The starting design was a nanobody (VHH) of 118 residues, modelled against a largely helical site on an aldolase from Alphaproteobacteria. All structures and binding outcomes described here were computed, and none was measured. Residues are numbered sequentially along each chain, not by an antibody scheme.

Target sequence: MANMQDREKAFESKFALDEELKFKAEVRRNKLVGLWAAGLLGKADADAYAKEVVAADFEEAGHEDVVRKLRADFDAAGISQSDDDIRLKMLELLSEAVTQIQNG

Starting design: QVKLEESGGGLVQAGGSLRLSCAASGSTSDIMVVGWFRQAPGKEREFVADIGWIVPRTYYADSVKGRFTIYRDNYKNTVYLQMNSLKPEDTAVYYCNAEGFTGGTDYWGQGTQVTVSS

This is the structural model for those sequences.
Amino acid sequence: MANMQDREKAFESKFALDEELKFKAEVRRNKLVGLWAAGLLGKADADAYAKEVVAADFEEAGHEDVVRKLRADFDAAGISQSDDDIRLKMLELLSEAVTQIQNG
Amino acid sequence: QVKLEESGGGLVQAGGSLRLSCAASGSTSDIMVVGWFRQAPGKEREFVADIGWIVPRTYYADSVKGRFTIYRDNYKNTVYLQMNSLKPEDTAVYYCNAEGFTGGTDYWGQGTQVTVSS
């Protein structure tokens, strides 16, 4: 819990003056989240599912639309993942997304 | 695997307008963001604007805000840059760029010249 909040604060501070880089990191994070979820869901076309997840995030504030979509899809498939499990994974994959941008 | 083709450059008088096009083909499913950079002679390449490939949020360099508009045709895999109120300082080669979701993967067009006469 504290680790998750600390990582979120570090991300926001790092990109406070560069909204475009923040946007790129969040879009890339959503694709990574979609690929992770597609694996759990057994999707035949993981890239197509990841695009659905990226498209679910319409709003700038928060990413709860993504959490709701994943929770609904997991529930329909009988996969046990809480909202907080999903939020933690999203923060883990945000760190990876930032690394990918910096290596680009 | 992604090919970018720019068009629409040319010569225009100060205060005029141009529209650049960037058509993407190939493995377009990897594209995260498409945008424009420009490079004037003797200067470093600089960011102009970009737009998200799936969710079309837009970002602009301060020097072009209010004059340039980036937008996407949902059906043609094409991104446009509408450039209004052009200034001689906008004279540059304009390059289309696509950033992929895979790290370290960038795709660049060949560039199109924009020349703004005073």

In CDR1, M32 and V33 lay against target F23, K24, V27 and R28. In CDR2, I54 and V55 covered target K51, V54 and A55, while R57 and Y59 met target F23 and, for Y59, E19. Framework F47 rested on target E20, with the binder's D50 close to that same negative charge. In CDR3, E99 formed a salt bridge with target K24, the G100 backbone hydrogen-bonded to target R28, and F101 packed against target K31. Each variant was made from the best design so far and compared with it.

I54W, in CDR2, made the nanobody less likely to bind, by the model. Isoleucine had nestled against target K51, V54 and A55, whereas the tryptophan variant could not be placed with confidence. The indole ring may have been too bulky for this patch of helix, and isoleucine was kept.

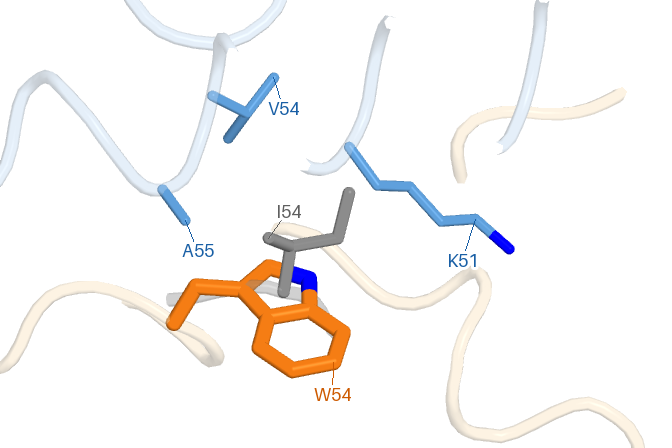
I54W beside target K51, V54 and A55, with the old side chain in gray, the new one in orange and target residues in blue. These views use one predicted model apiece and draw its polar contacts as dashes; a bond that most other predictions lack is treated as absent in the text.

D30I, in CDR1, lowered the predicted likelihood of binding and was dropped. The aspartate had made no consistent contact with the target, yet its replacement left no reliable pose. The contacts did not explain this, although a hydrophobic side chain could have disturbed the loop.

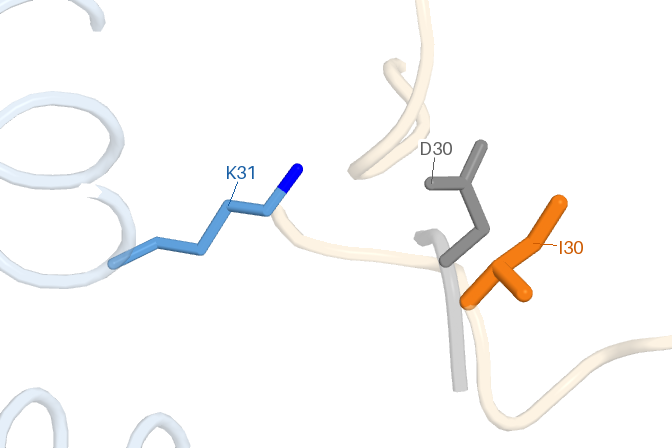
D30I, shown with target K31.

F101Y+T102Q, in CDR3, was more likely to bind, by the model, and became the best design so far. Where phenylalanine had rested only on target K31, tyrosine also reached V27 and hydrogen-bonded to R28 through its backbone. Binder residue 102 only grazed target R28, before and after. Closer seating of the loop may have helped, but the comparison did not separate the mutations.

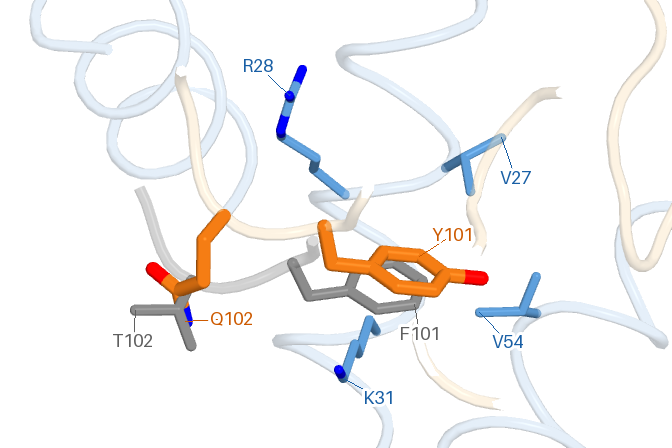
F101Y+T102Q with target V27, R28, K31 and V54.

G103P+D106N, further along CDR3, raised the modelled chance of binding, and both mutations were carried forward. Glycine had only brushed target R28, Q100 and G104, whereas proline settled against target Q100. Binder residue 106 had no lasting target contact in either form. Proline may have stiffened the loop while adding packing, though the loss of a negative charge could also have contributed.

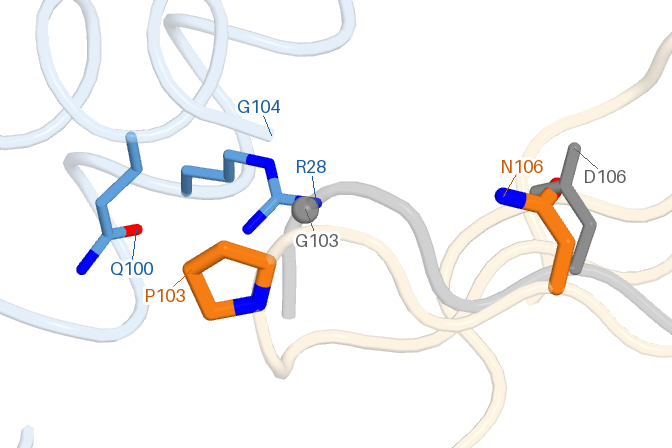
G103P+D106N with target R28, Q100 and G104.

S29P+Y101I was less likely to bind in the model and was not kept. In CDR1, proline lost the backbone hydrogen bond that serine had made to target K51. In CDR3, isoleucine retained the contacts with target R28 and K31 but no longer reached V27. The binder's M32 and V33 shifted their packing, and its E99 lost the salt bridge to target K24. Either mutation could have unsettled the interface.

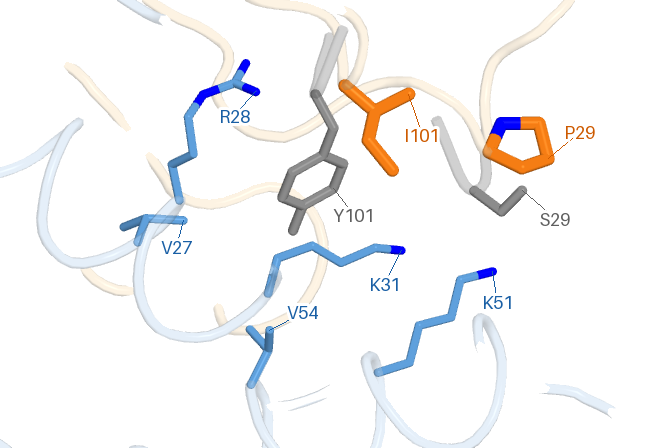
S29P+Y101I with target V27, R28, K31, K51 and V54.

With R57I+Y101E, predicted binding became far less likely, and the pair was discarded. The binder's R57 had lain against target F23, formed a salt bridge with E26 and hydrogen-bonded to the E60 backbone. Its Y101 had covered target V27 and K31. No dependable pose remained. Isoleucine cannot supply arginine's polar bonds, and glutamate is a poor partner for valine, so both mutations were plausible causes.

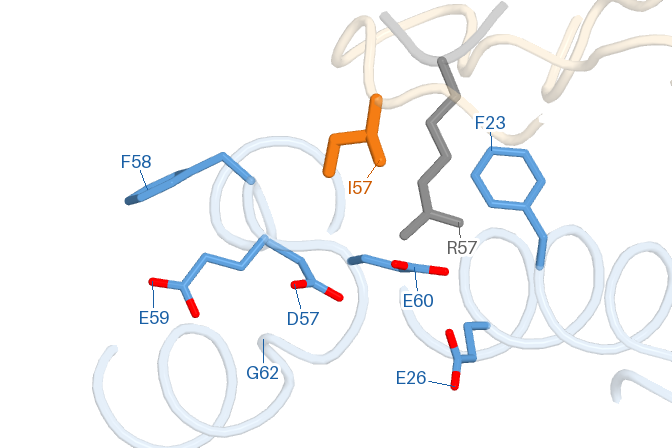
R57I with target F23, E26 and residues D57 to E60.

V55F, in CDR2, left the design far less likely to bind, by the model, so valine stayed. Valine had sat against target A55 and F58, but phenylalanine lay on target F23, V27 and V54 instead. Despite new contacts from the binder's F47 and Y101, its M32 and V33 came away from target K24, and its I54 from target V54. The ring appeared to gain its packing by displacing its neighbours.

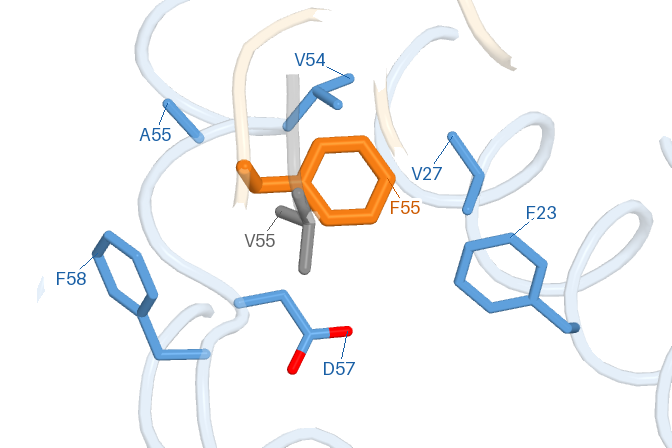
V55F with target F23, V27, V54, A55 and F58.

M32R+P103L sharply reduced the computed likelihood of binding and was set aside. The binder's M32 had spanned target K24, V27 and R28, and its P103 had rested on target Q100. The variant had no trustworthy pose. Arginine would bring a positive charge next to two basic target residues, and leucine would release proline's constraint on CDR3, but neither effect was isolated.

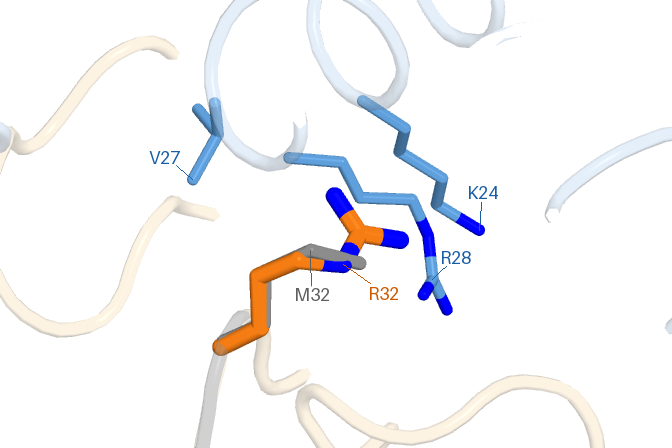
M32R with target K24, V27 and R28, the variant laid onto the earlier design's pose.

Y101F, which restored the original CDR3 residue, was more likely to bind, by the model, and became the best design so far. Like tyrosine, phenylalanine packed against target V27 and K31 and kept the backbone hydrogen bond to R28. The unchanged contacts did not account for the gain, but the hydroxyl appeared unnecessary. This suggested that the benefit of F101Y+T102Q owed more to T102Q, although the rest of the loop had since changed.

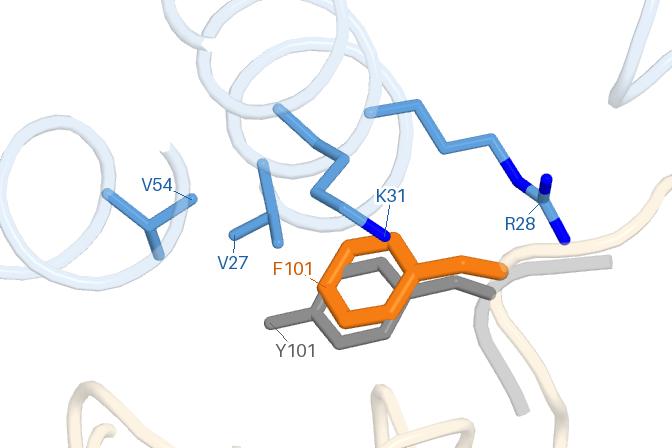
Y101F with target V27, R28, K31 and V54.

The model rated S29I+P56M less likely to bind, and neither mutation was retained. In CDR1, serine had only skimmed target K51 in the best design so far, and isoleucine lay against target D47 instead. In CDR2, proline had packed on target F58, while methionine found no stable partner. Losing proline's packing and rigidity may have outweighed a new contact between a hydrophobic side chain and an acidic one.

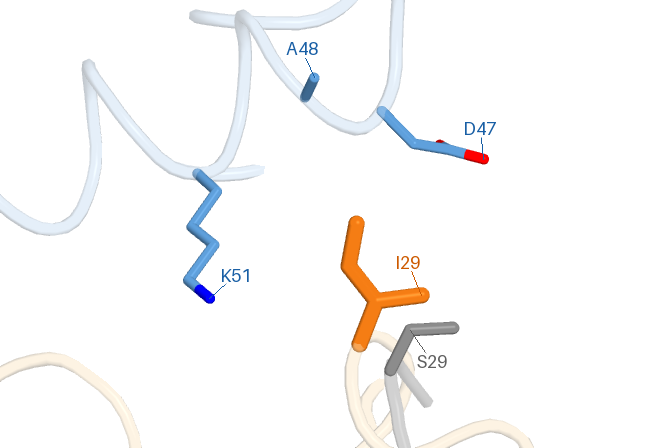
S29I with target D47, A48 and K51.

V55W made binding far less likely in the model and was rejected. The CDR2 valine had been tucked against target F23 and F58, and with tryptophan the nanobody could not be confidently positioned. Together with V55F, this suggested that the space beside these target rings suited a compact side chain and could not comfortably take another aromatic one.

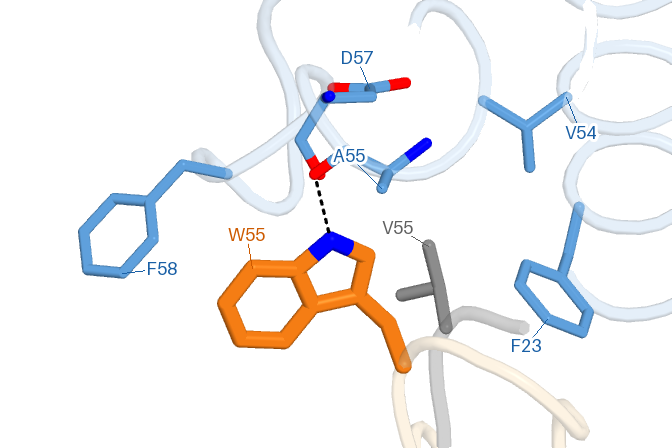
V55W with target F23, V54, A55 and F58.

G100L, in CDR3, increased the predicted likelihood of binding and was carried forward. Both glycine and leucine hydrogen-bonded to target R28 through the backbone, and the new side chain added no target contact. The gain therefore had no direct explanation at the interface. Leucine may have restricted the loop's motion or packed within the nanobody itself.

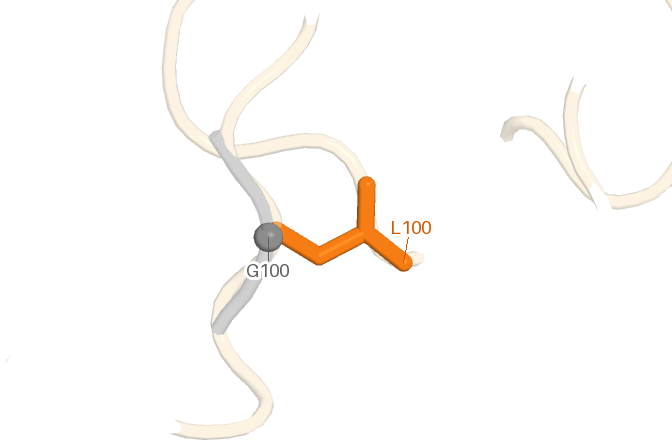
G100L, with no target residue close enough to be drawn.

F101L was far less likely to bind, by the model, and phenylalanine was retained. Leucine preserved the backbone hydrogen bond to target R28 and the packing on K31, but exchanged target V27 for L32. As isoleucine had also missed that valine, hydrophobicity alone seemed insufficient at binder position 101. A flat ring probably spanned target V27 and K31 better.

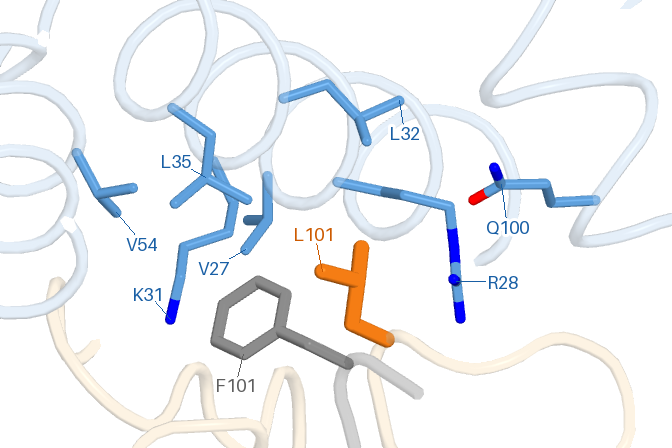
F101L with target V27, R28, K31 and L32.

For D50S+L100Q, the modelled chance of binding fell steeply, and the pair was dropped. In CDR2, serine removed the like-charge pairing with target E20 but also the packing there, touching target F23 instead. In CDR3, glutamine kept the backbone bond to target R28. The binder's M32 and V33 rearranged, its R57 lost a hydrogen bond to the target F58 backbone, and its F101 left target V27. Any relief of repulsion apparently failed to offset this shift, which could not be assigned to either mutation.

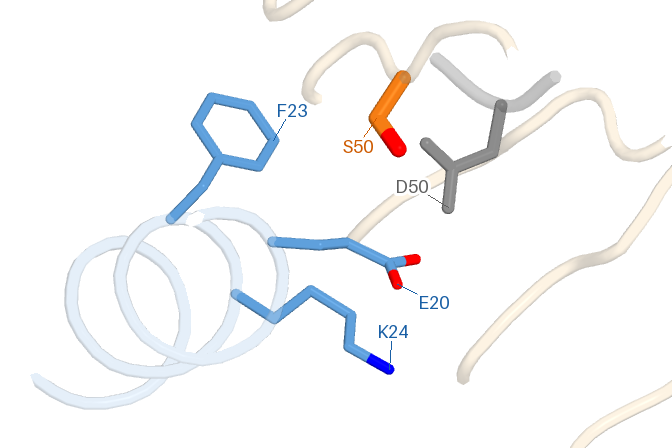
D50S with target E20, F23 and K24.

Y59R, in CDR2, gave a design far less likely to bind, by the model, and tyrosine stayed. Arginine met the same target residues, E19, E20 and F23, but formed no salt bridge with either glutamate. The binder's R57 gained one with target D57, while its V33 left target K24 and its D50 moved away from target E20. The tyrosine ring seemed to seat this edge better than a flexible side chain of complementary charge.

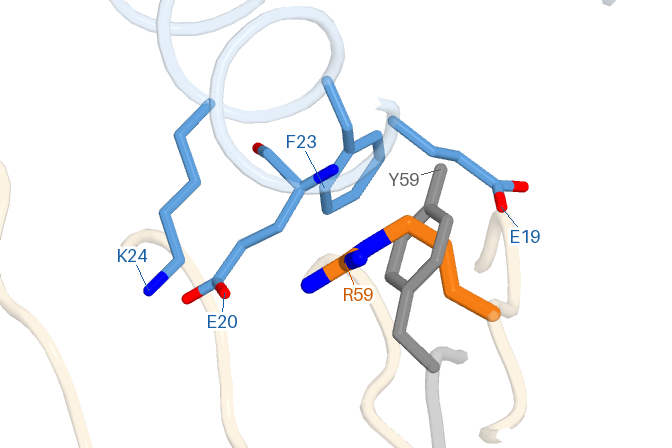
Y59R with target E19, E20, F23 and K24.

F101Q greatly lowered the predicted likelihood of binding and was not adopted. Glutamine held the contacts with target R28 and K31 but lost V27. The binder's S29 also lost its backbone bond to target K51, and target R28 lost both its packing with binder M32 and its salt bridge with binder E99. The aromatic ring thus appeared to support contacts beyond its own.

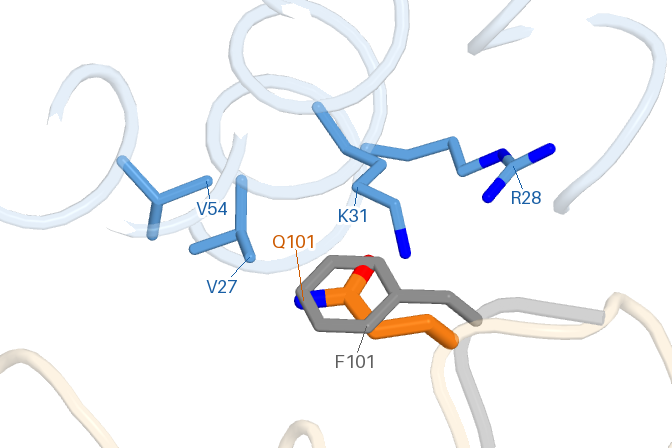
F101Q with target V27, R28, K31 and V54.

R57P was less likely to bind, by the model, so the CDR2 arginine remained. Arginine had packed against target F23 and E60 and hydrogen-bonded to the backbone of target F58 and E59. Proline kept only the F23 contact. Its short ring cannot donate hydrogen bonds, which probably left the target's acidic loop without an anchor.

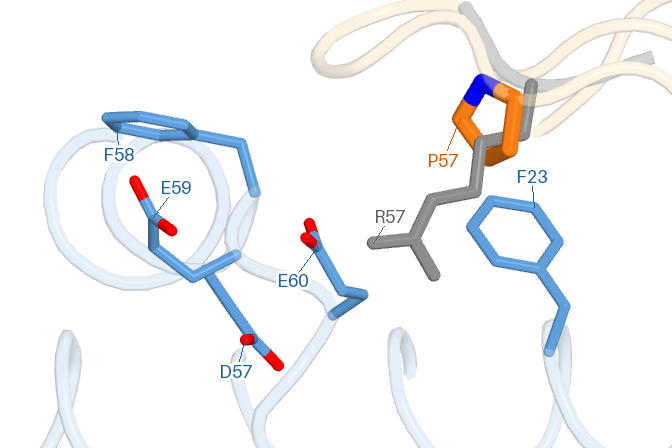
R57P with target F23 and residues D57 to E60.

The best design overall carried G100L+T102Q+G103P+D106N, all in CDR3, with position 101 back at phenylalanine. By the model, it was far more likely to bind than the starting design, and its interface was predicted with confidence.

Final design: QVKLEESGGGLVQAGGSLRLSCAASGSTSDIMVVGWFRQAPGKEREFVADIGWIVPRTYYADSVKGRFTIYRDNYKNTVYLQMNSLKPEDTAVYYCNAELFQPGTNYWGQGTQVTVSS

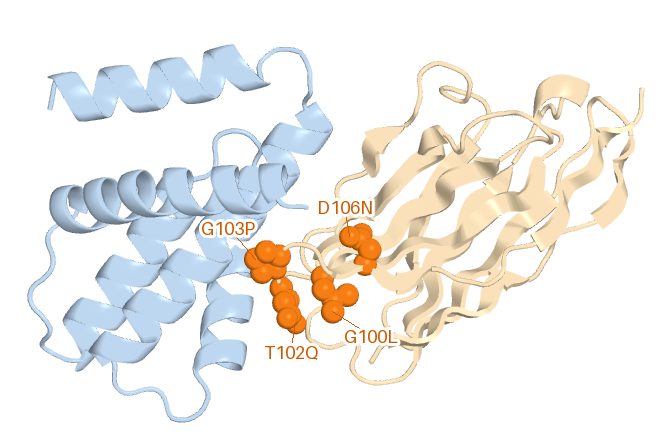
The whole final complex, with the target in pale blue, the binder in pale orange and the side chains that differ from the start as orange spheres.

For this target, the predictions favored an aromatic ring at binder position 101, preferably phenylalanine, across target V27 and K31. The best interface held target R28 through the backbone of binder residues 100 and 101, with binder E99 forming salt bridges to target K24 and R28 and binder M32 and V33 packing on the same helix. In CDR2, the predictions favored aliphatic I54 and V55 against the target surface from K51 to F58, arginine at 57 to reach the backbone of the acidic loop, and tyrosine at 59 over target E19, E20 and F23. They also favored leucine over glycine at binder position 100, while P103, against target Q100, and Q102 and N106 were supported only as parts of paired mutations. The changes to avoid were large aromatics at binder positions 54 and 55, non-aromatic residues at 101, isoleucine at 30, proline at 57, arginine at 59 and, on weaker evidence, a positive charge at 32.